Tuning an antibody interface against an Activator of Hsp90 ATPase homologue

The target is an Activator of Hsp90 ATPase homologue 1/2-like C-terminal domain-containing protein, or possibly one domain of it. The site spans helices and loops, with an acidic stretch beside a hydrophobic patch.

Target sequence: MDSRTFLYTTYIATTPERLWQALTEPALTERYWGVSFESDWTEGSPLVWKQGGATMADPEQVVLSSDPYRQLAYTWHSFTQAWAKGVGLSEDVRAEIAAERRSAVTFDLEPQGSQVKLTVTHDFDPAGALHAMCSQGWPPILSSLKTLLETGEPLPAR

Starting antibody Fv: VH: QVQLVQSGAEVKKPGASVKVSCKASGYTFKDYVMNWMRQAPGQGLEWMGWILPKDGETTYADKFQGRVTFTLDTSISTAYMELSRLRSDDTAVYYCARRSFRDGEGEFDKWGQGTLVTVSS VL: DVVMTQSPLSLPVTLGQPASISCRSSQSLVDPFGANSLHWYLQKPGQSPQLLIYLASNRVWGVPDRFSGSGSGTDFTLKISRVEAEDVGVYYCMQSTSDQRTFGQGTKLEIK

Backbone model:
Amino acid sequence: MDSRTFLYTTYIATTPERLWQALTEPALTERYWGVSFESDWTEGSPLVWKQGGATMADPEQVVLSSDPYRQLAYTWHSFTQAWAKGVGLSEDVRAEIAAERRSAVTFDLEPQGSQVKLTVTHDFDPAGALHAMCSQGWPPILSSLKTLLETGEPLPAR
Amino acid sequence: QVQLVQSGAEVKKPGASVKVSCKASGYTFKDYVMNWMRQAPGQGLEWMGWILPKDGETTYADKFQGRVTFTLDTSISTAYMELSRLRSDDTAVYYCARRSFRDGEGEFDKWGQGTLVTVSS
Amino acid sequence: DVVMTQSPLSLPVTLGQPASISCRSSQSLVDPFGANSLHWYLQKPGQSPQLLIYLASNRVWGVPDRFSGSGSGTDFTLKISRVEAEDVGVYYCMQSTSDQRTFGQGTKLEIK
């Protein structure tokens, strides 16, 4: 089965514990990503996503891997009509990406002295619509995460 | 090769209806959203709406709501646009175009050749 | 509806010279993924429109590299570094950030 992959590596002047907190704490993810989560972050647990005034929860939204301060992986949210309206995405785009196989993201945290190497791997349906969109969206989000951790403030909204 | 081949020109009287076909080949029909546009003589492009081949869901531009209907025949990879209660200002070239972000394809990457619909008394 | 405003509406250009077309939207075209949902088309005389640039800056395969797109948010530009005779036609921008797609009015490029 073919897949399409986004891969991004950055180095952040932080600790693995602070980076983990920024990936898992709703108040922090909201600041650089505009997303908040409800989960106990244990492997196999449900993962509820909140964005744009919409709540997305379904049985396929799960934590795939949770090794604190080392690796976090989970499946992506469902693309509901309420979510699309809340974030301003047209229905034809929503329907296209909703028809693709559910994607999954992995965050690998590698401590390197006073910094952490963060590797983000996002695997997609080979049809590639969501891959193309996320490939444009991840770099600003991850740069904002880095800036938040290094300066205390995320990048300005664009 | 991807092709969208439309039905031939039509001449209609005011109050009639017209149905334009758009036959797709060279790609998996159900994987791409079909859009309809029109262009009055000497004027710009105007979006009319789209239909999802997967389940037949439609969205129409507000201007055409209530007068336009999109349908599909997936067995022959063909999309249809029907415009009713025609007026003289519906005289235009009507285009189908497909949409997807797949592999750099983008918005409206392939267009039909256009179908001239002339509405005159 | 999102209003798309192009300028200029008429663009006479000398062969081999650069050309620039502006497209402005009444609201931000940044989508939830951070991409700019703005696309550029060329309609050559007697032909169907053809896509040149999608998501503001991505050139479609086969489109010459003398075409480039830039801009973000509400202000976008299509540039042609050296205009050739085959570039004659009407250029349209189009936005797709919402269900209601809208086109700019068009910019007619012609050789003077």
């Amino acid at each position: 089965m073919d897949s399409r992959t986004f891969l991004y590596t950055t180095y952040i002047a932080t600790t693995p514990e602070r980076l983990w907190q920024a990936l898992t704490e709703p108040a922090l993810t909201e600041r650089y990503w505009g997303v908040s989560f409800e989960s106990d972050w244990t492997e196999g647990s449900p993962l509820v996503w909140k964005q744009g005034g919409a709540t997305m929860a379904d049985p396929e939204q799960v934590v795939l891997s949770s090794d604190p301060y080392r690796q976090l992986a989970y499946t992506w949210h469902s693309f509901t009509q309420a979510w699309a309206k809340g974030v301003g995405l047209s229905e034809d785009v929503r329907a296209e990406i909703a028809a693709e196989r559910r994607s999954a993201v992995t965050f690998d945290l590698e401590p390197q002295g006073s910094q952490v190497k963060l590797t983000v791997t996002h695997d997609f349906d080979p049809a590639g619509a969501l891959h193309a969109m996320c490939s444009q969206g991840w770099p600003p989000i991850l740069s904002s995460l880095k800036t938040l951790l290094e300066t205390g403030e995320p990048l300005p909204a664009r | 090769q991807v092709q969208l081949v439309q039905s031939g020109a039509e001449v209609k009287k005011p109050g009639a209806s017209v149905k334009v076909s758009c036959k797709a080949s060279g790609y998996t029909f159900k994987d791409y959203v079909m859009n309809w546009m029109r262009q009055a003589p000497g004027q710009g492009l105007e979006w009319m709406g789209w239909i999802l081949p997967k389940d037949g869901e439609t969205t129409y531009a507000d201007k055409f709501q209530g007068r336009v209907t999109f349908t599909l025949d997936t067995s022959i990879s063909t999309a249809y646009m029907e415009l009713s209660r025609l007026r003289s200002d519906d005289t235009a070239v009507y285009y189908c175009a497909r949409r997807s972000f797949r592999d750099g394809e983008g918005e409206f990457d392939k267009w039909g050749q256009g179908t001239l619909v002339t509405v005159s008394s | 509806d999102v209003v798309m405003t192009q300028s200029p509406l008429s663009l006479p250009v000398t062969l081999g010279q650069p050309a620039s077309i502006s497209c402005r939207s009444s609201q931000s075209l940044v989508d939830p993924f951070g991409a700019n949902s703005l696309h550029w088309y060329l309609q050559k005389p007697g032909q169907s429109p053809q896509l040149l640039i999608y998501l503001a800056s991505n050139r479609v395969w086969g489109v010459p590299d003398r075409f480039s797109g830039s801009g973000s948010g509400t202000d976008f530009t299509l540039k042609i570094s050296r205009v050739e005779a085959e570039d004659v036609g009407v250029y349209y921008c189009m936005q797709s950030t919402s269900d209601q797609r809208t086109f700019g009015q068009g910019t007619k490029l012609e050789i003077k």

Binder residues are marked HC for the heavy chain or LC for the light chain, and unmarked residues belong to the target. Numbering is sequential along each chain. Every structure and outcome here reflects a computed view of the interface, not a laboratory measurement. Each variant is built on the running best and compared with it.

Under R to S at HC position 102 and T to M at LC position 97, the predicted interface becomes much weaker. HC R102, in CDR-H3, rests against A127, while LC T97, in CDR-L3, only grazes G88, L89 and S90. The variant cannot be placed reliably on the target, so the cause is unresolved.

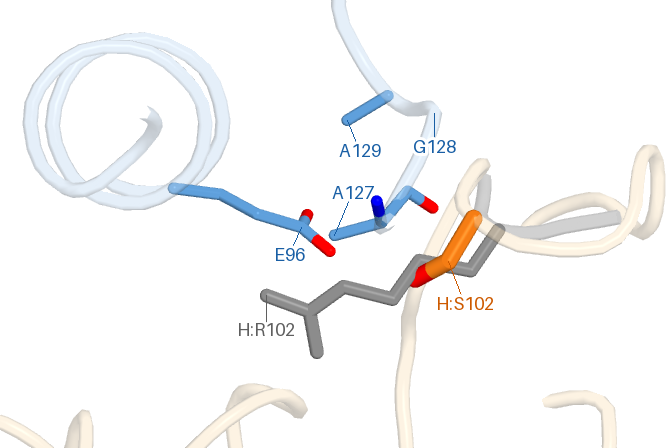
R to S at HC position 102, with the old side chain gray, the new one orange, and target E96, A127, G128 and A129 blue. In every panel, a dashed line is a polar contact in that particular model; the text goes by what most predictions agree on, which may be fewer bonds.

Computationally, the binder carrying S to N at HC position 100 and D to L at LC position 99 compares unfavorably with the start. HC S100 hydrogen-bonds to E96, and LC D99 contacts S90 and hydrogen-bonds to the E91 backbone. A leucine side chain cannot make that bond, which may outweigh any relief from removing a negative charge near D92, but no dependable structure is available to confirm this.

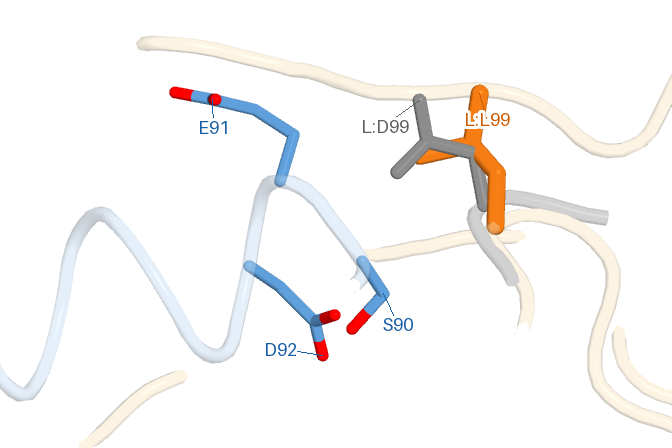
D to L at LC position 99, beside target S90, E91 and D92.

Bearing F to N at HC position 101 and N to S at LC position 58, the binder is predicted to bind less strongly. HC F101 lies against V93, A129 and M133, whereas LC N58, in CDR-L2, hardly reaches Q136. A polar amide plausibly suits that nonpolar surface less well than a ring, though the variant's binding geometry is uncertain. The start remains the running best.

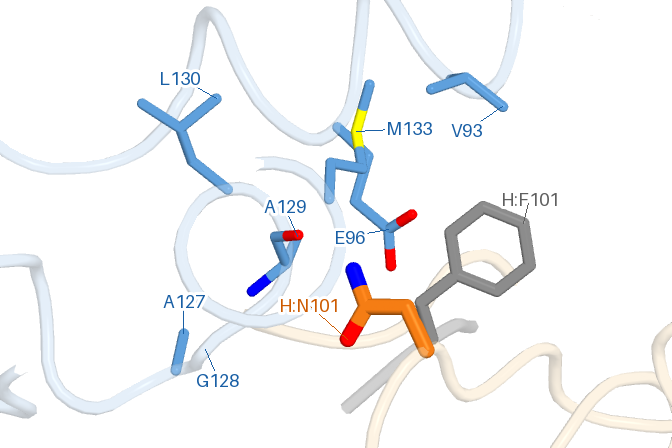
F to N at HC position 101, near target V93, A129 and M133.

D to N at LC position 31 with S to Q at LC position 98: a much better predicted binder, and the new running best. Before and after, LC position 31 only brushes M133 and LC position 98 only brushes S90. Elsewhere, LC V30 gains contact with R158 and HC L52 leaves A95. Shedding a negative charge may help against an acidic site, but the direct contacts do not explain so large a gain.

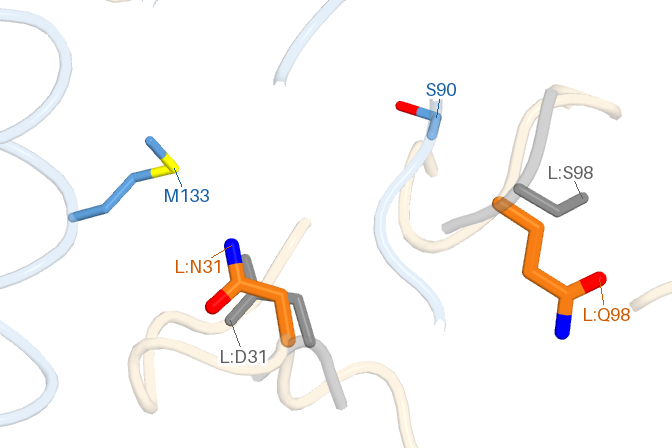
S to Q at LC position 98 and D to N at LC position 31, with target S90 and M133.

Under R to F at HC position 99 and F to P at LC position 33, the modelled interface stays about as strong, and the running best stands. The salt bridges from HC R99 to D92 and E96 disappear. LC F33, in CDR-L1, nestles among F79, W83, L89, I97, L130, M133 and C134, of which proline retains only M133. New interactions may compensate: HC R102 meets E96 and pairs with E100, while HC G104 forms a backbone hydrogen bond with A127.

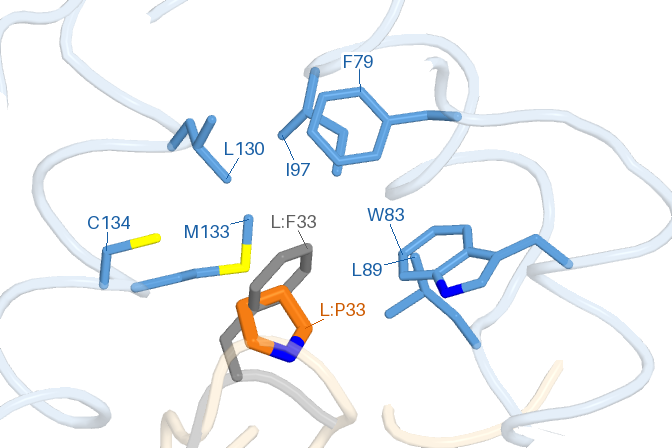
F to P at LC position 33, among target F79, W83, L89, I97, L130, M133 and C134.

Computationally, the binder carrying P to V at LC position 32 and R to S at LC position 101 compares favorably with the running best and replaces it. Valine keeps proline's contact with V87 and trades L89 for W83, a suitable neighbor for a branched nonpolar side chain. Serine gives up the arginine's salt bridge to D92, and HC R99 loses its hydrogen bond to that residue's backbone. Meanwhile, HC L52 regains A95, HC R102 reaches E96, and HC G104 bonds to the A127 backbone, so the benefit may come from a broader resettling.

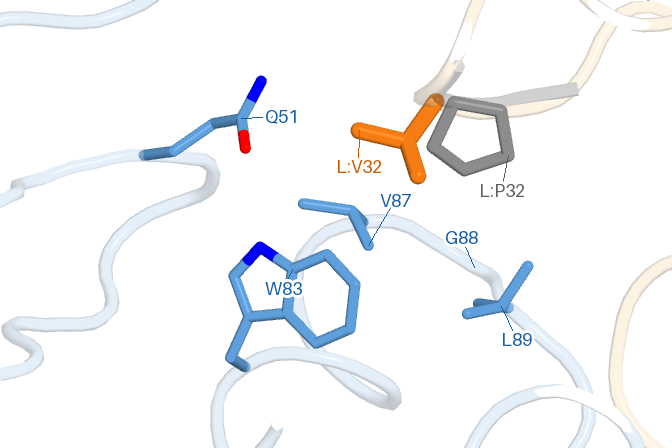
P to V at LC position 32, near target W83, V87 and L89.

Bearing G to F at HC position 104 and V to Y at LC position 32, the binder is expected to bind far less strongly. Large rings replace the glycine bonded to A127 and the valine lying against W83 and V87. Crowding at either site is plausible, although the prediction settles on no clear arrangement.

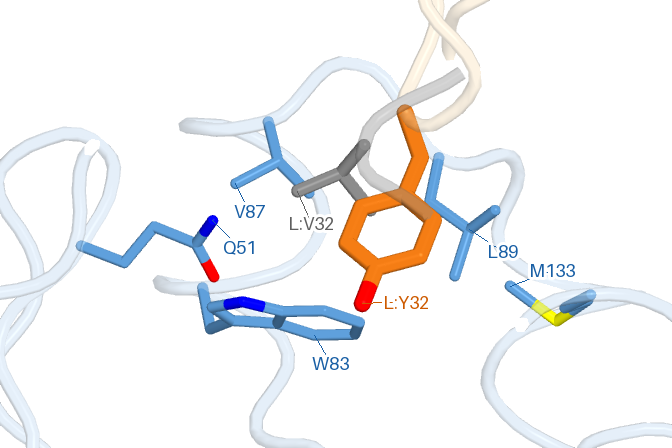
V to Y at LC position 32, near target Q51, W83 and V87.

V to A at HC position 33 with Q to S at LC position 98: a better predicted binder, and both mutations are carried forward. Alanine in CDR-H1 keeps valine's contact with D92, and HC L52 gains E91. The restored serine, like the glutamine, only skims G88 and S90. Less bulk beside D92 may let the heavy chain fit more comfortably, but neither mutation is tested alone.

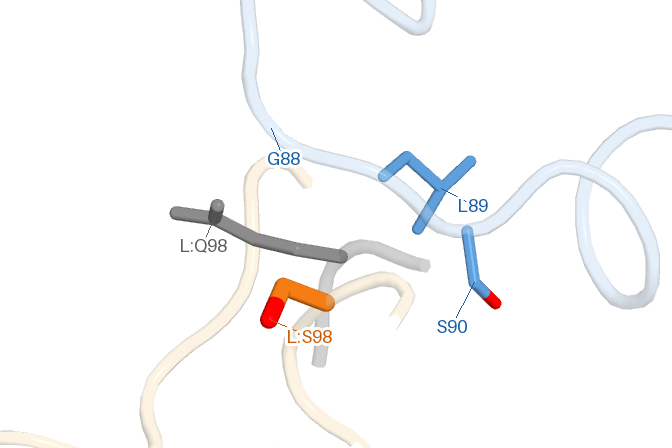
Q to S at LC position 98, beside target G88, L89 and S90.

Under R to N at HC position 102 and S to H at LC position 98, the predicted interface becomes much weaker. In the running best, HC R102 forms salt bridges with E96 and E100 and hydrogen-bonds to the E96 backbone. The shorter, neutral asparagine keeps only the contact with A127, and the histidine finds no stable partner. HC S100 also loses its bond to E96, suggesting a loosened hold on the acidic stretch.

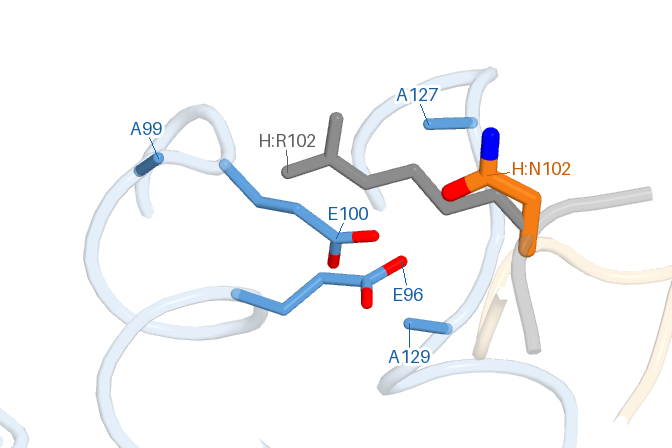
R to N at HC position 102, near target E96, E100 and A127.

Computationally, the binder carrying A to N at HC position 33 and W to D at HC position 50 compares unfavorably with the running best. Asparagine makes less contact with D92 than alanine does. In CDR-H2, a broad ring covering E91 and D92 gives way to a negative charge near D92, probably exchanging useful packing for repulsion.

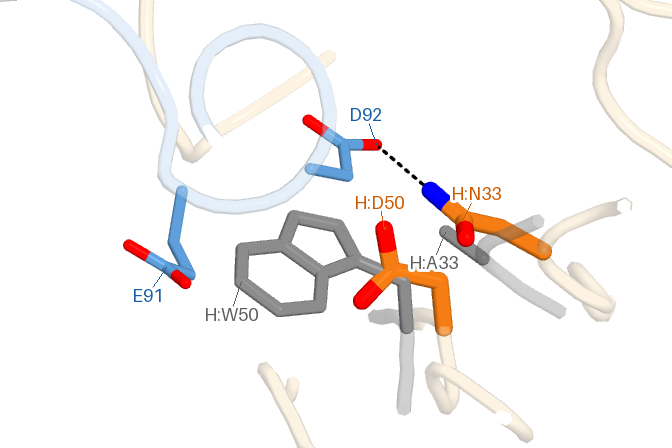
W to D at HC position 50 and A to N at HC position 33, beside target E91 and D92.

Bearing E to K at HC position 57 and D to L at HC position 103, the binder is predicted to bind much less strongly. Lysine still touches E91 and removes a like-charge pairing there, but it forms no salt bridge and loses glutamate's hydrogen bond to Q81. Leucine loses both the salt bridge to R4 and the backbone bond with A127. These losses appear to outweigh any relief near E91.

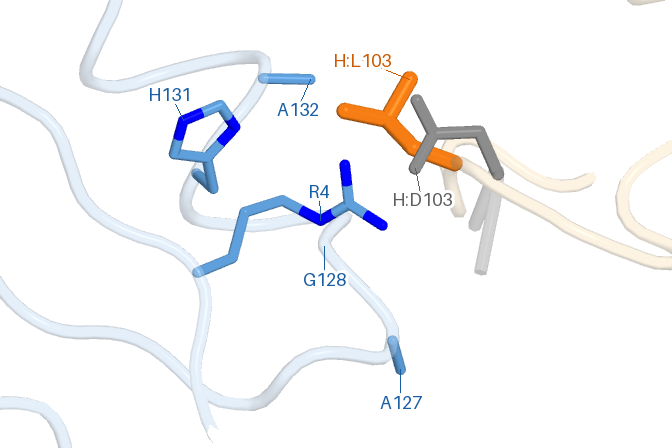
D to L at HC position 103, near target R4, A127 and H131.

D to L at HC position 103 with S to Q at LC position 98: a worse predicted binder. This time leucine touches R4 and preserves the A127 backbone bond, while glutamine packs against G88. The charge pairing with R4 is still lost, as is that between HC R102 and E100. Both leucine variants suggest a preference for aspartate here, without isolating it.

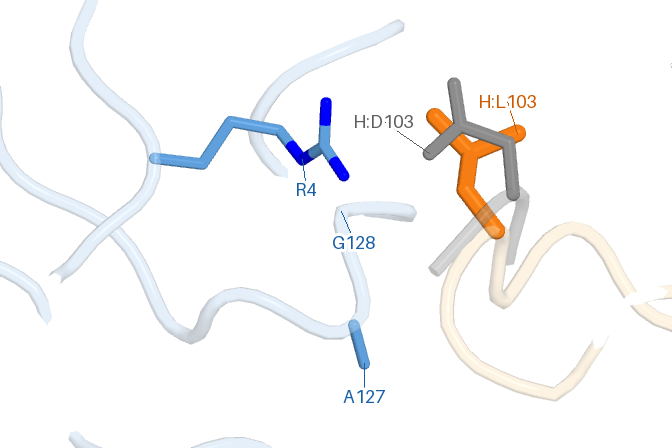
D to L at HC position 103, with target R4, A127 and G128.

Under G to L at LC position 34 and L to F at LC position 55, the modelled interface becomes weaker. The new leucine reaches P140 and I141 but forfeits glycine's backbone hydrogen bond to R158. Phenylalanine retains M133 and Q136 while losing A132, and HC R102 loses its salt bridge to E96. The added nonpolar contact seems not to repay these losses.

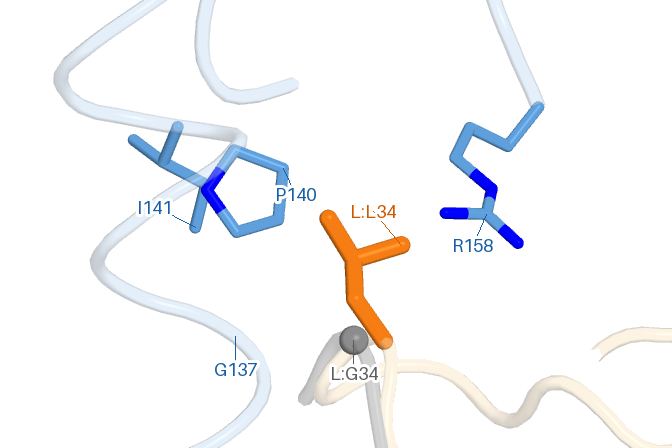
G to L at LC position 34, near target P140, I141 and R158.

Computationally, the binder carrying V to P at LC position 32 and A to L at LC position 35 compares very unfavorably with the running best. LC V32 sits against W83 and V87, and LC A35 against M133 and Q136. Earlier designs accommodate the proline, so crowding by leucine is a reasonable suspicion, but the variant yields no trustworthy complex in which to check it.

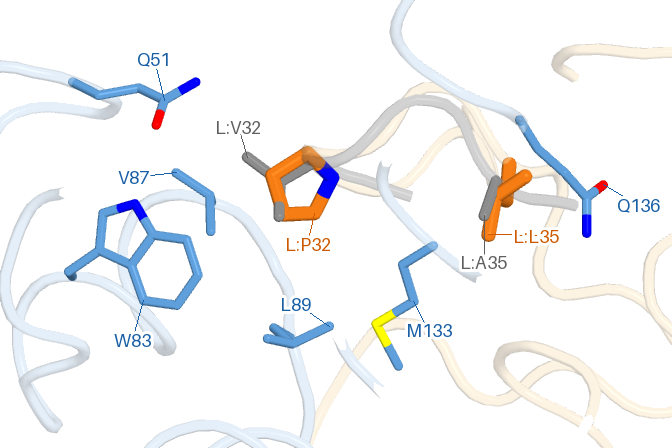
V to P at LC position 32 and A to L at LC position 35, with target W83, V87, M133 and Q136.

Bearing F to T at HC position 101 and F to Y at LC position 33, the binder is expected to bind far less strongly. Threonine keeps the backbone bond to E96, adds a side-chain bond to it and touches V93. Tyrosine leaves F79 and I97 for W76 and C134, with hydrogen bonds to H77 and G137. Its hydroxyl may fit the hydrophobic pocket poorly, or the cost may lie in CDR-H3, where HC R102 loses E100 and HC D103 loses its bond with A127.

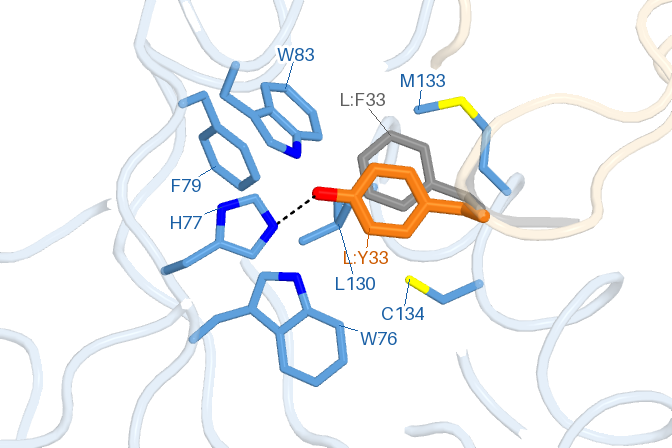
F to Y at LC position 33, among target W76, H77, F79, W83 and M133.

N to Y at LC position 31 with N to D at LC position 36: a much worse predicted binder. Tyrosine turns glancing contacts with L89 and M133 into close packing, and aspartate trades a backbone bond to Q136 for a salt bridge with R158. However, HC R102 loses its packing with E96 and its pairing with E100, and HC D103 loses its A127 bond. Local gains in CDR-L1 may thus come at the expense of CDR-H3.

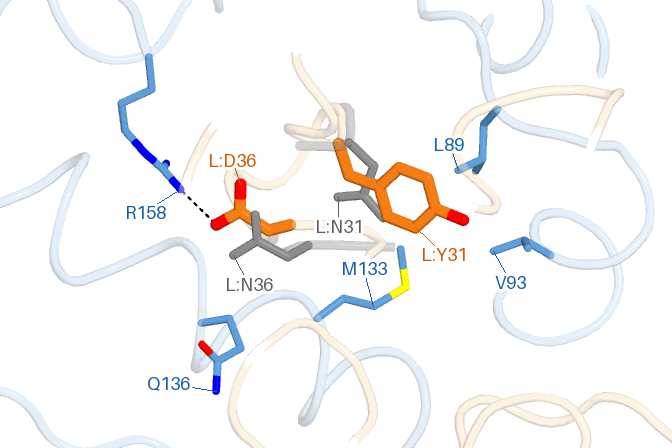
N to Y at LC position 31 and N to D at LC position 36, with target L89, M133, Q136 and R158.

The best design overall carries V to A at HC position 33, D to N at LC position 31, P to V at LC position 32 and R to S at LC position 101. Its interface is modelled with confidence, and it is predicted to bind far better than the start.

Final sequence: VH: QVQLVQSGAEVKKPGASVKVSCKASGYTFKDYAMNWMRQAPGQGLEWMGWILPKDGETTYADKFQGRVTFTLDTSISTAYMELSRLRSDDTAVYYCARRSFRDGEGEFDKWGQGTLVTVSS VL: DVVMTQSPLSLPVTLGQPASISCRSSQSLVNVFGANSLHWYLQKPGQSPQLLIYLASNRVWGVPDRFSGSGSGTDFTLKISRVEAEDVGVYYCMQSTSDQSTFGQGTKLEIK

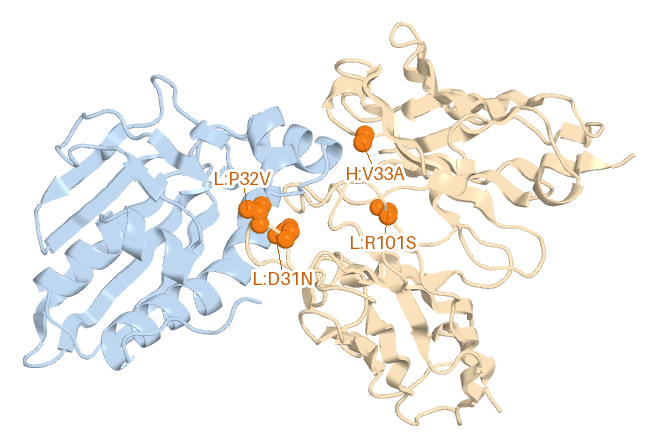
The final complex, with the target pale blue, the binder pale orange and side chains that differ from the start as orange spheres.

Against this target, the predictions favor a CDR-H3 with matched charges: HC R102 facing E96 and E100, and HC D103 facing R4. Hydrogen bonds from HC S100 and the HC F101 backbone to E96, and from the HC D103 and HC G104 backbones to A127, support these pairs. Around E91 and D92, the favored design has aromatic HC W50, small HC A33 and hydrogen-bonding LC D99, whereas the salt bridges to D92 appear dispensable.

On the hydrophobic patch, the predictions favor neutral LC N31, compact LC V32, and small LC G34 and LC A35. LC F33 fills the pocket, although one variant with proline there scores comparably. The changes to avoid, inferred from paired mutations, are added bulk in CDR-L1, an acid at HC position 50, polar replacements for HC F101, and loss of charge at HC positions 102 and 103.